# Mutating a minibinder against an Ap4A HIT family hydrolase

The target is a diadenosine tetraphosphate (Ap4A) HIT family hydrolase from Gammaproteobacteria.

Target sequence: MKSTVDSRLEADSHALFDWKNCHLRLHKNASLPWLIIIPHTDEIEFCDLNHQLQREITAISHVIGRHFKSACGAEKINFAAIGNVVQQLHIHVIGRHRNDPLWPDVVWGNVLPDQTYHPDKLTAISATFKNLLATES

Starting minibinder sequence: MKKTKEELEKELEEKLKEILEALEKNEDAEEVQKELGKIFLEYLKLKGDKSPVGIDYLRFKIKGYTVILGGTLIRNKKGEPVVNFAIVIEPEEN

Computed backbone of the complex, before any changes:
Amino acid sequence: MKSTVDSRLEADSHALFDWKNCHLRLHKNASLPWLIIIPHTDEIEFCDLNHQLQREITAISHVIGRHFKSACGAEKINFAAIGNVVQQLHIHVIGRHRNDPLWPDVVWGNVLPDQTYHPDKLTAISATFKNLLATES
Amino acid sequence: MKKTKEELEKELEEKLKEILEALEKNEDAEEVQKELGKIFLEYLKLKGDKSPVGIDYLRFKIKGYTVILGGTLIRNKKGEPVVNFAIVIEPEEN
Repeated sequence: MKSTVDSRLEADSHALFDWKNCHLRLHKNASLPWLIIIPHTDEIEFCDLNHQLQREITAISHVIGRHFKSACGAEKINFAAIGNVVQQLHIHVIGRHRNDPLWPDVVWGNVLPDQTYHPDKLTAISATFKNLLATES
Repeated sequence: MKKTKEELEKELEEKLKEILEALEKNEDAEEVQKELGKIFLEYLKLKGDKSPVGIDYLRFKIKGYTVILGGTLIRNKKGEPVVNFAIVIEPEEN
């Protein structure tokens, strides 16, 4: 059953598609490869999820995180759930490299360049990521 | 000899036209899609690295549709470069 995405997460991200029991969204700032995974749940903590949903989240991170490394030049993947302000459970998967705008700082509490995605790019990203997940599953 | 980026874009457009025609006729387009993938692989190799999310795209106008071809280089089980791609077909607005 789909859960509603918190309006603050919607404000900060573009919807891509749902995959199994997760909403997949792309952070609006285009200066870093940055996926947001929002499981269909009322739980607010990753540790409180049943194992199946935990596995679904990590399977998405496996495929997309490896894509960020192989195709986007990411040297590190930041995998994080914070939730101090927006309590709805949402997991970040962020590609990082030594020349990115914030290295070695985390993205939280810091300002990225103002870069955005063209709508046609978003269409291509959504369709292609969906195919990547289908192929690698 | 290597084809230009523009020549590959024209070949991609022609294959997309064939795919669209096959879909309109409810015909199999598997072989044409394989040919498209080979051409798109050549295109992506020529274009080089650039995308923040590792996905590139082309936009075409074909028969009153907007056609978005998006894709990325991956490696198959044998370690060979191939393209994972998607075709999105939308009616053209006005």

All structures and outcomes described here were predicted by computation, and none was measured.

## The binder's loop and strands near the target's Lys121

In round 1, S51R was predicted to weaken the association greatly relative to the starting design, which remained the baseline. The binder's loop residue Ser51 had formed a hydrogen bond with the target's Lys121, and with arginine the complex could not be modelled reliably. A long, positive side chain was probably repelled by the lysine.

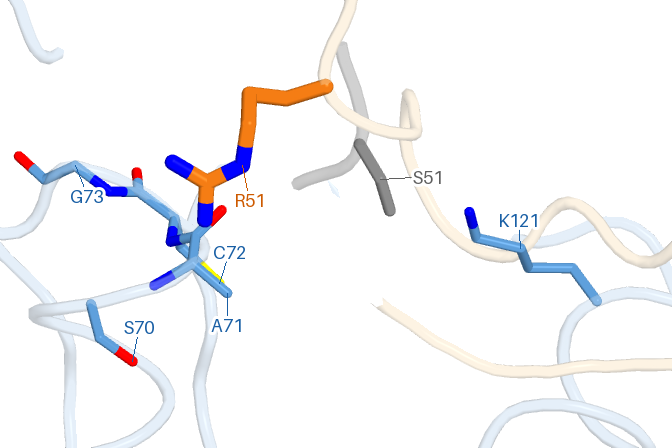
S51R overlaid on the earlier pose near the target's Lys121 and Ser70 to Gly73, with the old side chain gray, the new one orange and target residues blue. Each close-up shows one of several predicted models, with close polar atoms joined by dashes; the discussion ignores those that don't recur across predictions.

Round 2 combined Y57Q, R59M, N84D and V88L, and the predicted outcome was a large loss of affinity. The baseline was kept. On the binder's strands, Tyr57 had covered the target's Asp120, Lys121 and Ala124, and Arg59 had formed a salt bridge with Asp120. The binder's Asn84 had hydrogen-bonded to the target's Thr135, and its Val88 had rested on Thr123. The variant had no dependable placement. Removing an aromatic ring and a charge pair could have been costly, but no mutation was tested alone.

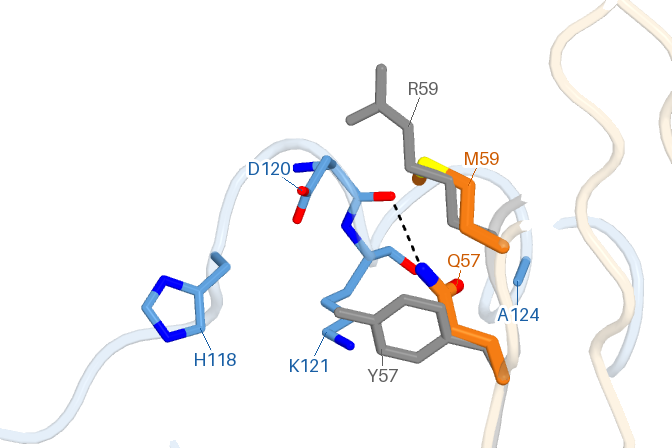
Y57Q and R59M with the target's His118, Asp120, Lys121 and Ala124.

In round 3, S51D was predicted to benefit binding and became the baseline. The hydrogen bond to the target's Lys121 became a salt bridge, although the binder's Val53 lost contact with the target's Pro33. Together with the arginine result, this suggested that position 51 responded to charge, with a negative side chain complementing the lysine.

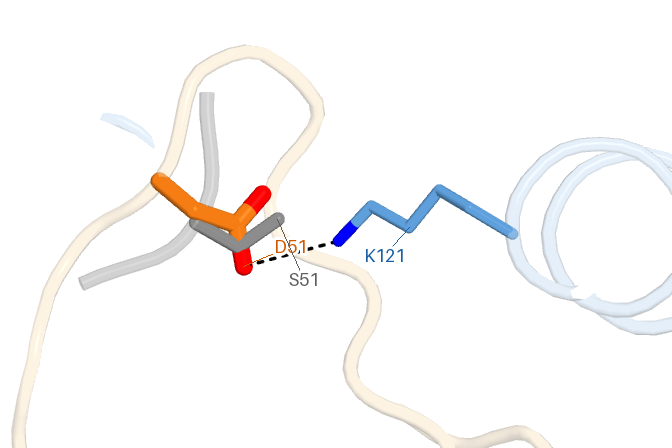
S51D beside the target's Lys121.

## The binder's third strand

Relative to the baseline, N84V in round 4 strengthened the predicted association and was carried forward. Asn84 had lain against the target's Asn131 and Leu132 while hydrogen-bonding to Thr135. Valine gave up that bond and made close contact with all of these helical residues. Nonpolar packing was apparently worth more here than the polar bond, and valine's branched side chain also suits a strand.

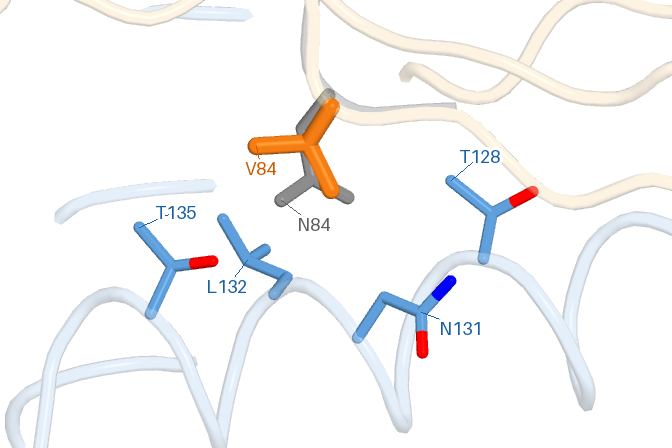
N84V with the target's Thr128, Asn131, Leu132 and Thr135.

For A86K in round 5, the computed result was a steep drop in affinity, so alanine stayed. The binder's Ala86 had sat against the target's Ala127, and the lysine variant yielded no trustworthy complex. Facing alanines let a strand and a helix approach closely, which probably left no room for a long, charged side chain.

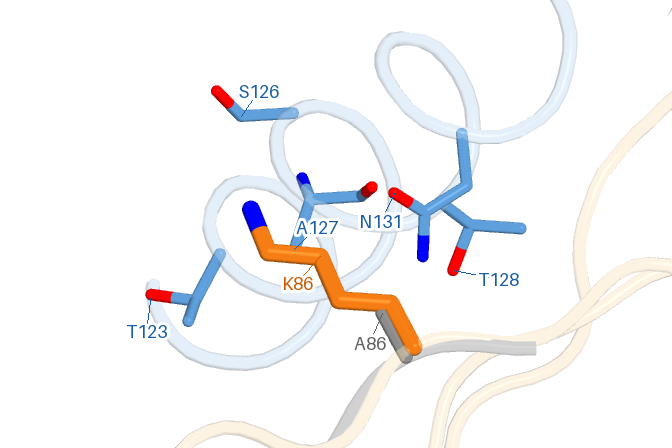
A86K overlaid on the earlier pose, with the target's Thr123, Ser126, Ala127, Thr128 and Asn131.

## The binder's first helix and second strand

In round 6, L23V was predicted to be about neutral for binding and was not adopted. Position 23 lay in the binder's first helix, where neither leucine nor valine touched the target consistently.

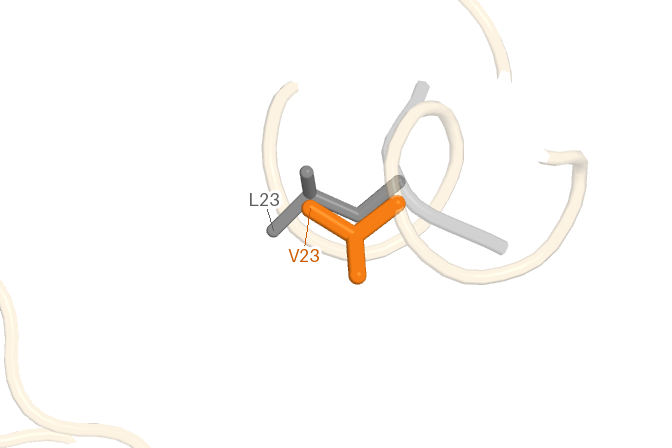
L23V, with no target residue near enough to draw.

In round 7, I68R sharply weakened the modelled association, and the baseline stood. On the binder's second strand, Ile68 had packed against the target's Asp120, Thr123 and Ala124. Arginine traded this packing for a salt bridge with Asp120 and a hydrogen bond to its backbone. Elsewhere, the binder's Pro52, Val53 and Tyr57 gained contacts, but its Ile55 lost a backbone hydrogen bond to the target's Lys121 and its contact with Ala124. The new bonds apparently could not repay the lost fit, perhaps because the binder's Arg59 already paired with Asp120.

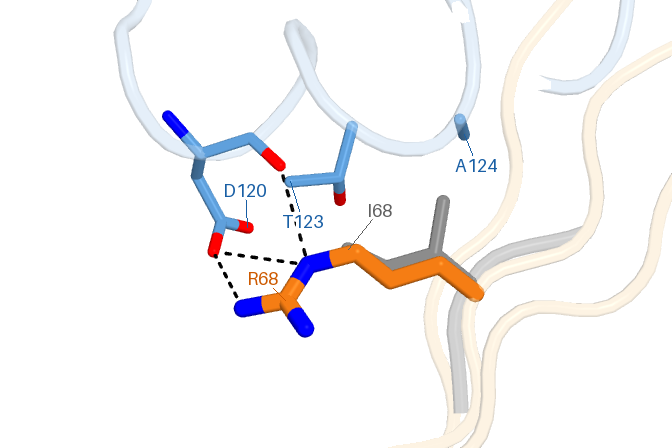
I68R with the target's Asp120, Thr123 and Ala124.

Round 8 tested A22L, with essentially no change in predicted affinity, and the baseline was retained. Like its neighbour in the binder's first helix, position 22 made no lasting target contact before or after, so the larger side chain added nothing to the interface.

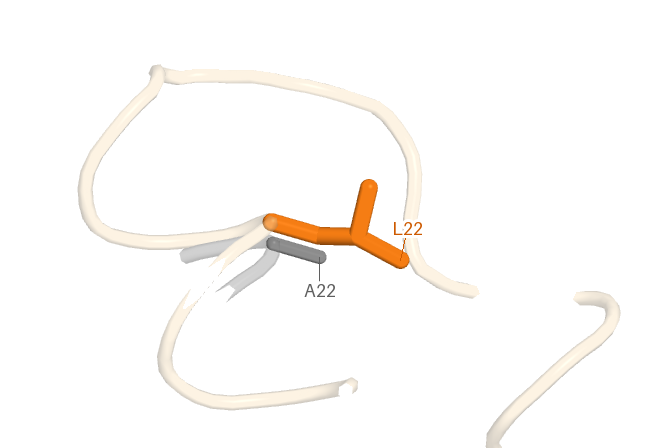
A22L, with no target residue in drawing range.

## The binder's loop and the adjoining sheet

In round 9, I55P was predicted to be highly detrimental to binding and was discarded. The binder's loop residue Ile55 had nestled against the target's Ala124, Ile125 and Thr128, while its backbone hydrogen-bonded to Lys121. With proline, the binder's placement became uncertain. Proline restricts the backbone, lacks an amide hydrogen and has a shorter reach, so it may have disturbed both the bond and the packing.

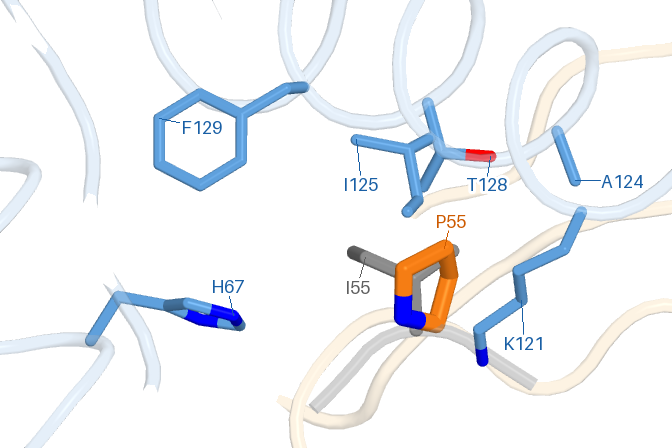
I55P overlaid on the earlier pose, with the target's His67, Lys121, Ala124, Ile125, Thr128 and Phe129.

Round 10 brought I55V, Y57W, V84A and E90D, which together greatly weakened the predicted association and were all dropped. Val55 kept the packing and added the target's Phe129, but lost the backbone bond to Lys121. Trp57 extended tyrosine's contacts to the target's His118, and the binder's Thr72 gained contact with the target's Leu132. However, Ala84 only grazed the helix that valine had fitted, and Asp90 lost glutamate's faint contact with the target's Thr123. The missing backbone bond and thinner packing at 84 were plausible causes, though neither was isolated.

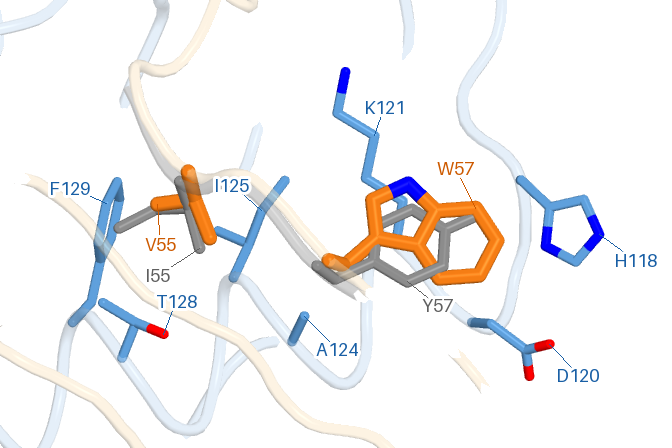
I55V and Y57W with the target's His118, Asp120, Lys121, Ala124, Ile125, Thr128 and Phe129.

Round 11 introduced M1S, K2N, L41T and V53M, for a predicted gain of affinity, and all four entered the baseline. Binder positions 1, 2 and 41 had no persistent target contact in either form. In the loop, Val53 had touched the target's Tyr117 and Ile125 and made a backbone hydrogen bond to His67. Met53 kept these and also reached the target's Leu26, Pro33, Leu35 and Phe68, while the binder's Pro52 settled against Leu32 and Pro33. A long, flexible side chain filling a hydrophobic pocket was the likeliest explanation, although V53M was never tested alone.

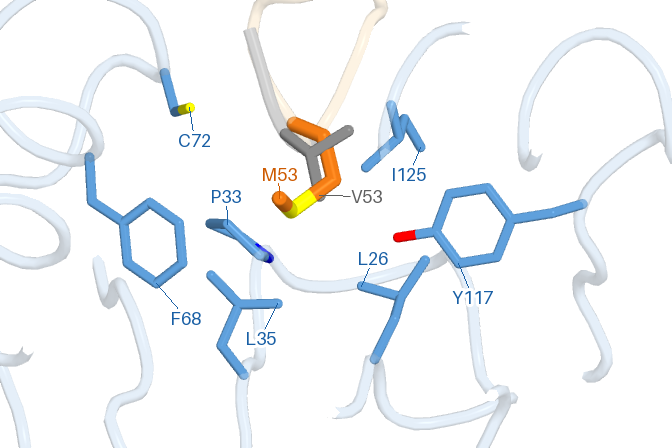
V53M with the target's Leu26, Pro33, Leu35, Phe68, Cys72, Tyr117 and Ile125.

In round 12, G54N, I68Q, V84R and V88H were together computed to be very unfavourable for binding, leaving the baseline unchanged. Where glycine had only brushed the target, Asn54 touched Ala71 and Cys72 and hydrogen-bonded to the Ala71 backbone. Gln68 bonded to the backbone of the target's Asp120 but lost Ala124. Arg84 hydrogen-bonded to the target's Asn131 and Thr135 while still touching Leu132, and His88 stayed on Thr123.

Meanwhile, the binder's Pro52 gained contact with the target's Ser31, but Met53 lost Leu35 and its backbone bond to His67, and Ile55 lost Phe129. As in round 7, added polar bonds seemed not to compensate for a disturbed loop.

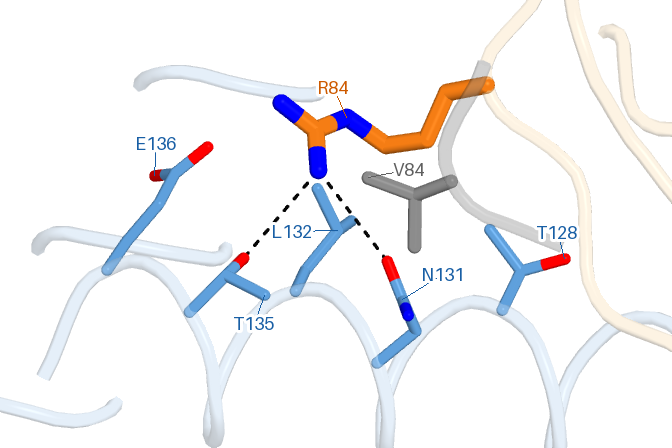
V84R with the target's Thr128, Asn131, Leu132, Thr135 and Glu136.

## Around the target's Asp120 and Lys121

Relative to the baseline, R59Y, I68V, F85W and E90K in round 13 weakened the predicted association and were not kept. Tyr59 replaced the salt bridge to the target's Asp120 with a glancing contact, and the shorter Val68 retained Thr123 and Ala124 but no longer reached Asp120. Trp85 preserved the backbone hydrogen bond to the target's Asn131, while Lys90 only skimmed Asp120 and Thr123. The binder's Pro52 also lost the target's Leu32 and Pro33. A looser hold on Asp120 may have contributed.

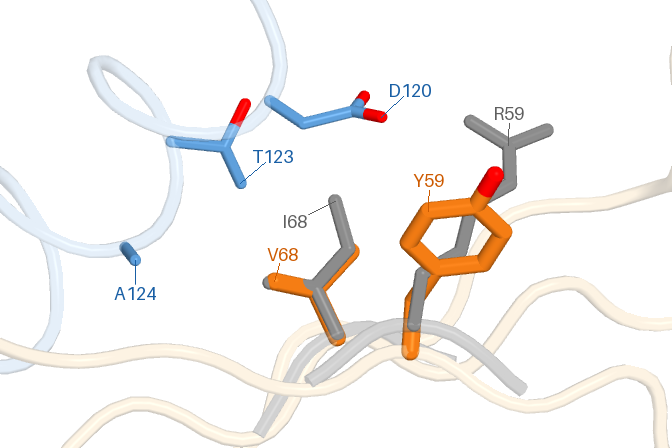
I68V and R59Y with the target's Asp120, Thr123 and Ala124.

Round 14 combined I55R, Y57Q, R59N and E90S, and the predicted loss of affinity was large, so the baseline remained. No reliable complex emerged. The mutations put a charge where Ile55 had met the target's Ile125 and Phe129, removed the binder's Tyr57 ring and eliminated its Arg59 salt bridge. Any of these could have mattered, probably more than the change at the peripheral position 90.

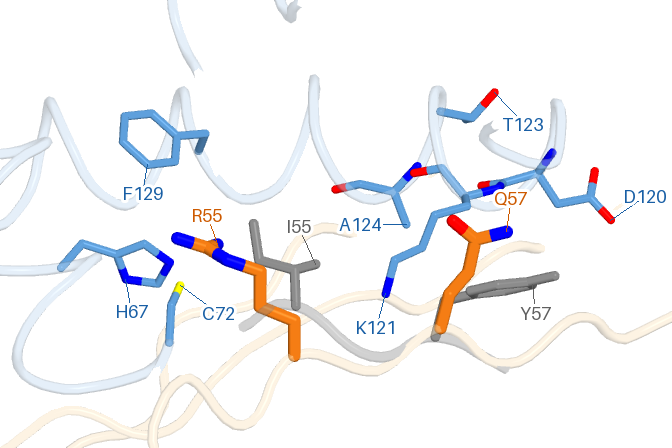
I55R and Y57Q overlaid on the earlier pose, with the target's His67, Cys72, Asp120, Lys121, Thr123, Ala124 and Phe129.

In round 15, K61E was predicted to be roughly neutral for binding and was left out. Although it shared the binder's first strand with Arg59, position 61 had no steady partner on the target with either charge.

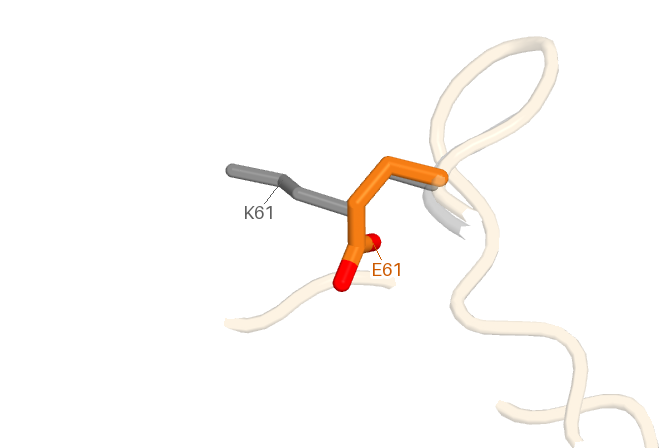
K61E, with no target residue close enough to show.

In round 16, D51N, M53L, G71I and V88I severely weakened the computed association, and the baseline was kept. The variant could not be positioned with confidence. Asn51 removed the charge that had paired with the target's Lys121, and Leu53 put a shorter, branched side chain into methionine's pocket. Ile71 added bulk where glycine had lain near the target's Thr128, and Ile88 enlarged the valine resting on Thr123. Lost charge pairing and crowding were both possible, but could not be separated.

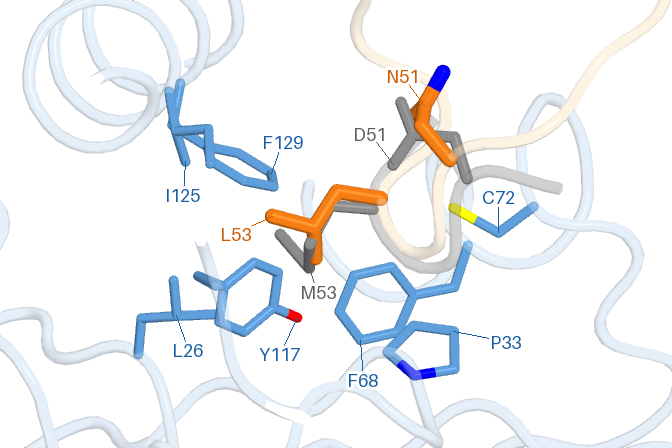
M53L and D51N with the target's Leu26, Pro33, Phe68, Cys72, Tyr117, Ile125 and Phe129.

## What the target wants from a binder

The best design was the baseline from round 11, carrying M1S, K2N, L41T, S51D, V53M and N84V. Its interface was modelled with confidence, and it was predicted to bind far better than the starting design.

Final sequence: SNKTKEELEKELEEKLKEILEALEKNEDAEEVQKELGKIFTEYLKLKGDKDPMGIDYLRFKIKGYTVILGGTLIRNKKGEPVVVFAIVIEPEEN

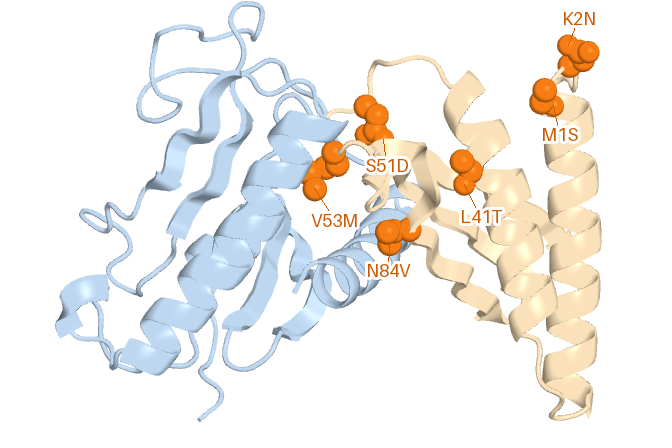
The whole final complex, with the target pale blue, the binder pale orange and side chains that differ from the start as orange spheres.

The predictions favoured an acidic residue at binder position 51, facing the target's Lys121, and compact nonpolar side chains at 68 and 84, against the target's helical surface. They also favoured isoleucine at 55 and a small residue at 86, opposite the target's Ala127. With support only from combined mutations, they favoured methionine at 53 for the hydrophobic pocket, tyrosine at 57 and arginine at 59 to pair with the target's Asp120. Backbone hydrogen bonds from binder positions 53, 55, 70 and 85 to the target's His67, Lys121, Thr128 and Asn131, respectively, completed the modelled interface.

The predictions disfavoured long, positive side chains at binder positions 51, 68 and 86, proline at 55, and trading close packing for extra polar bonds. The single mutations at 22, 23 and 61, which had no steady target contact, made little predicted difference.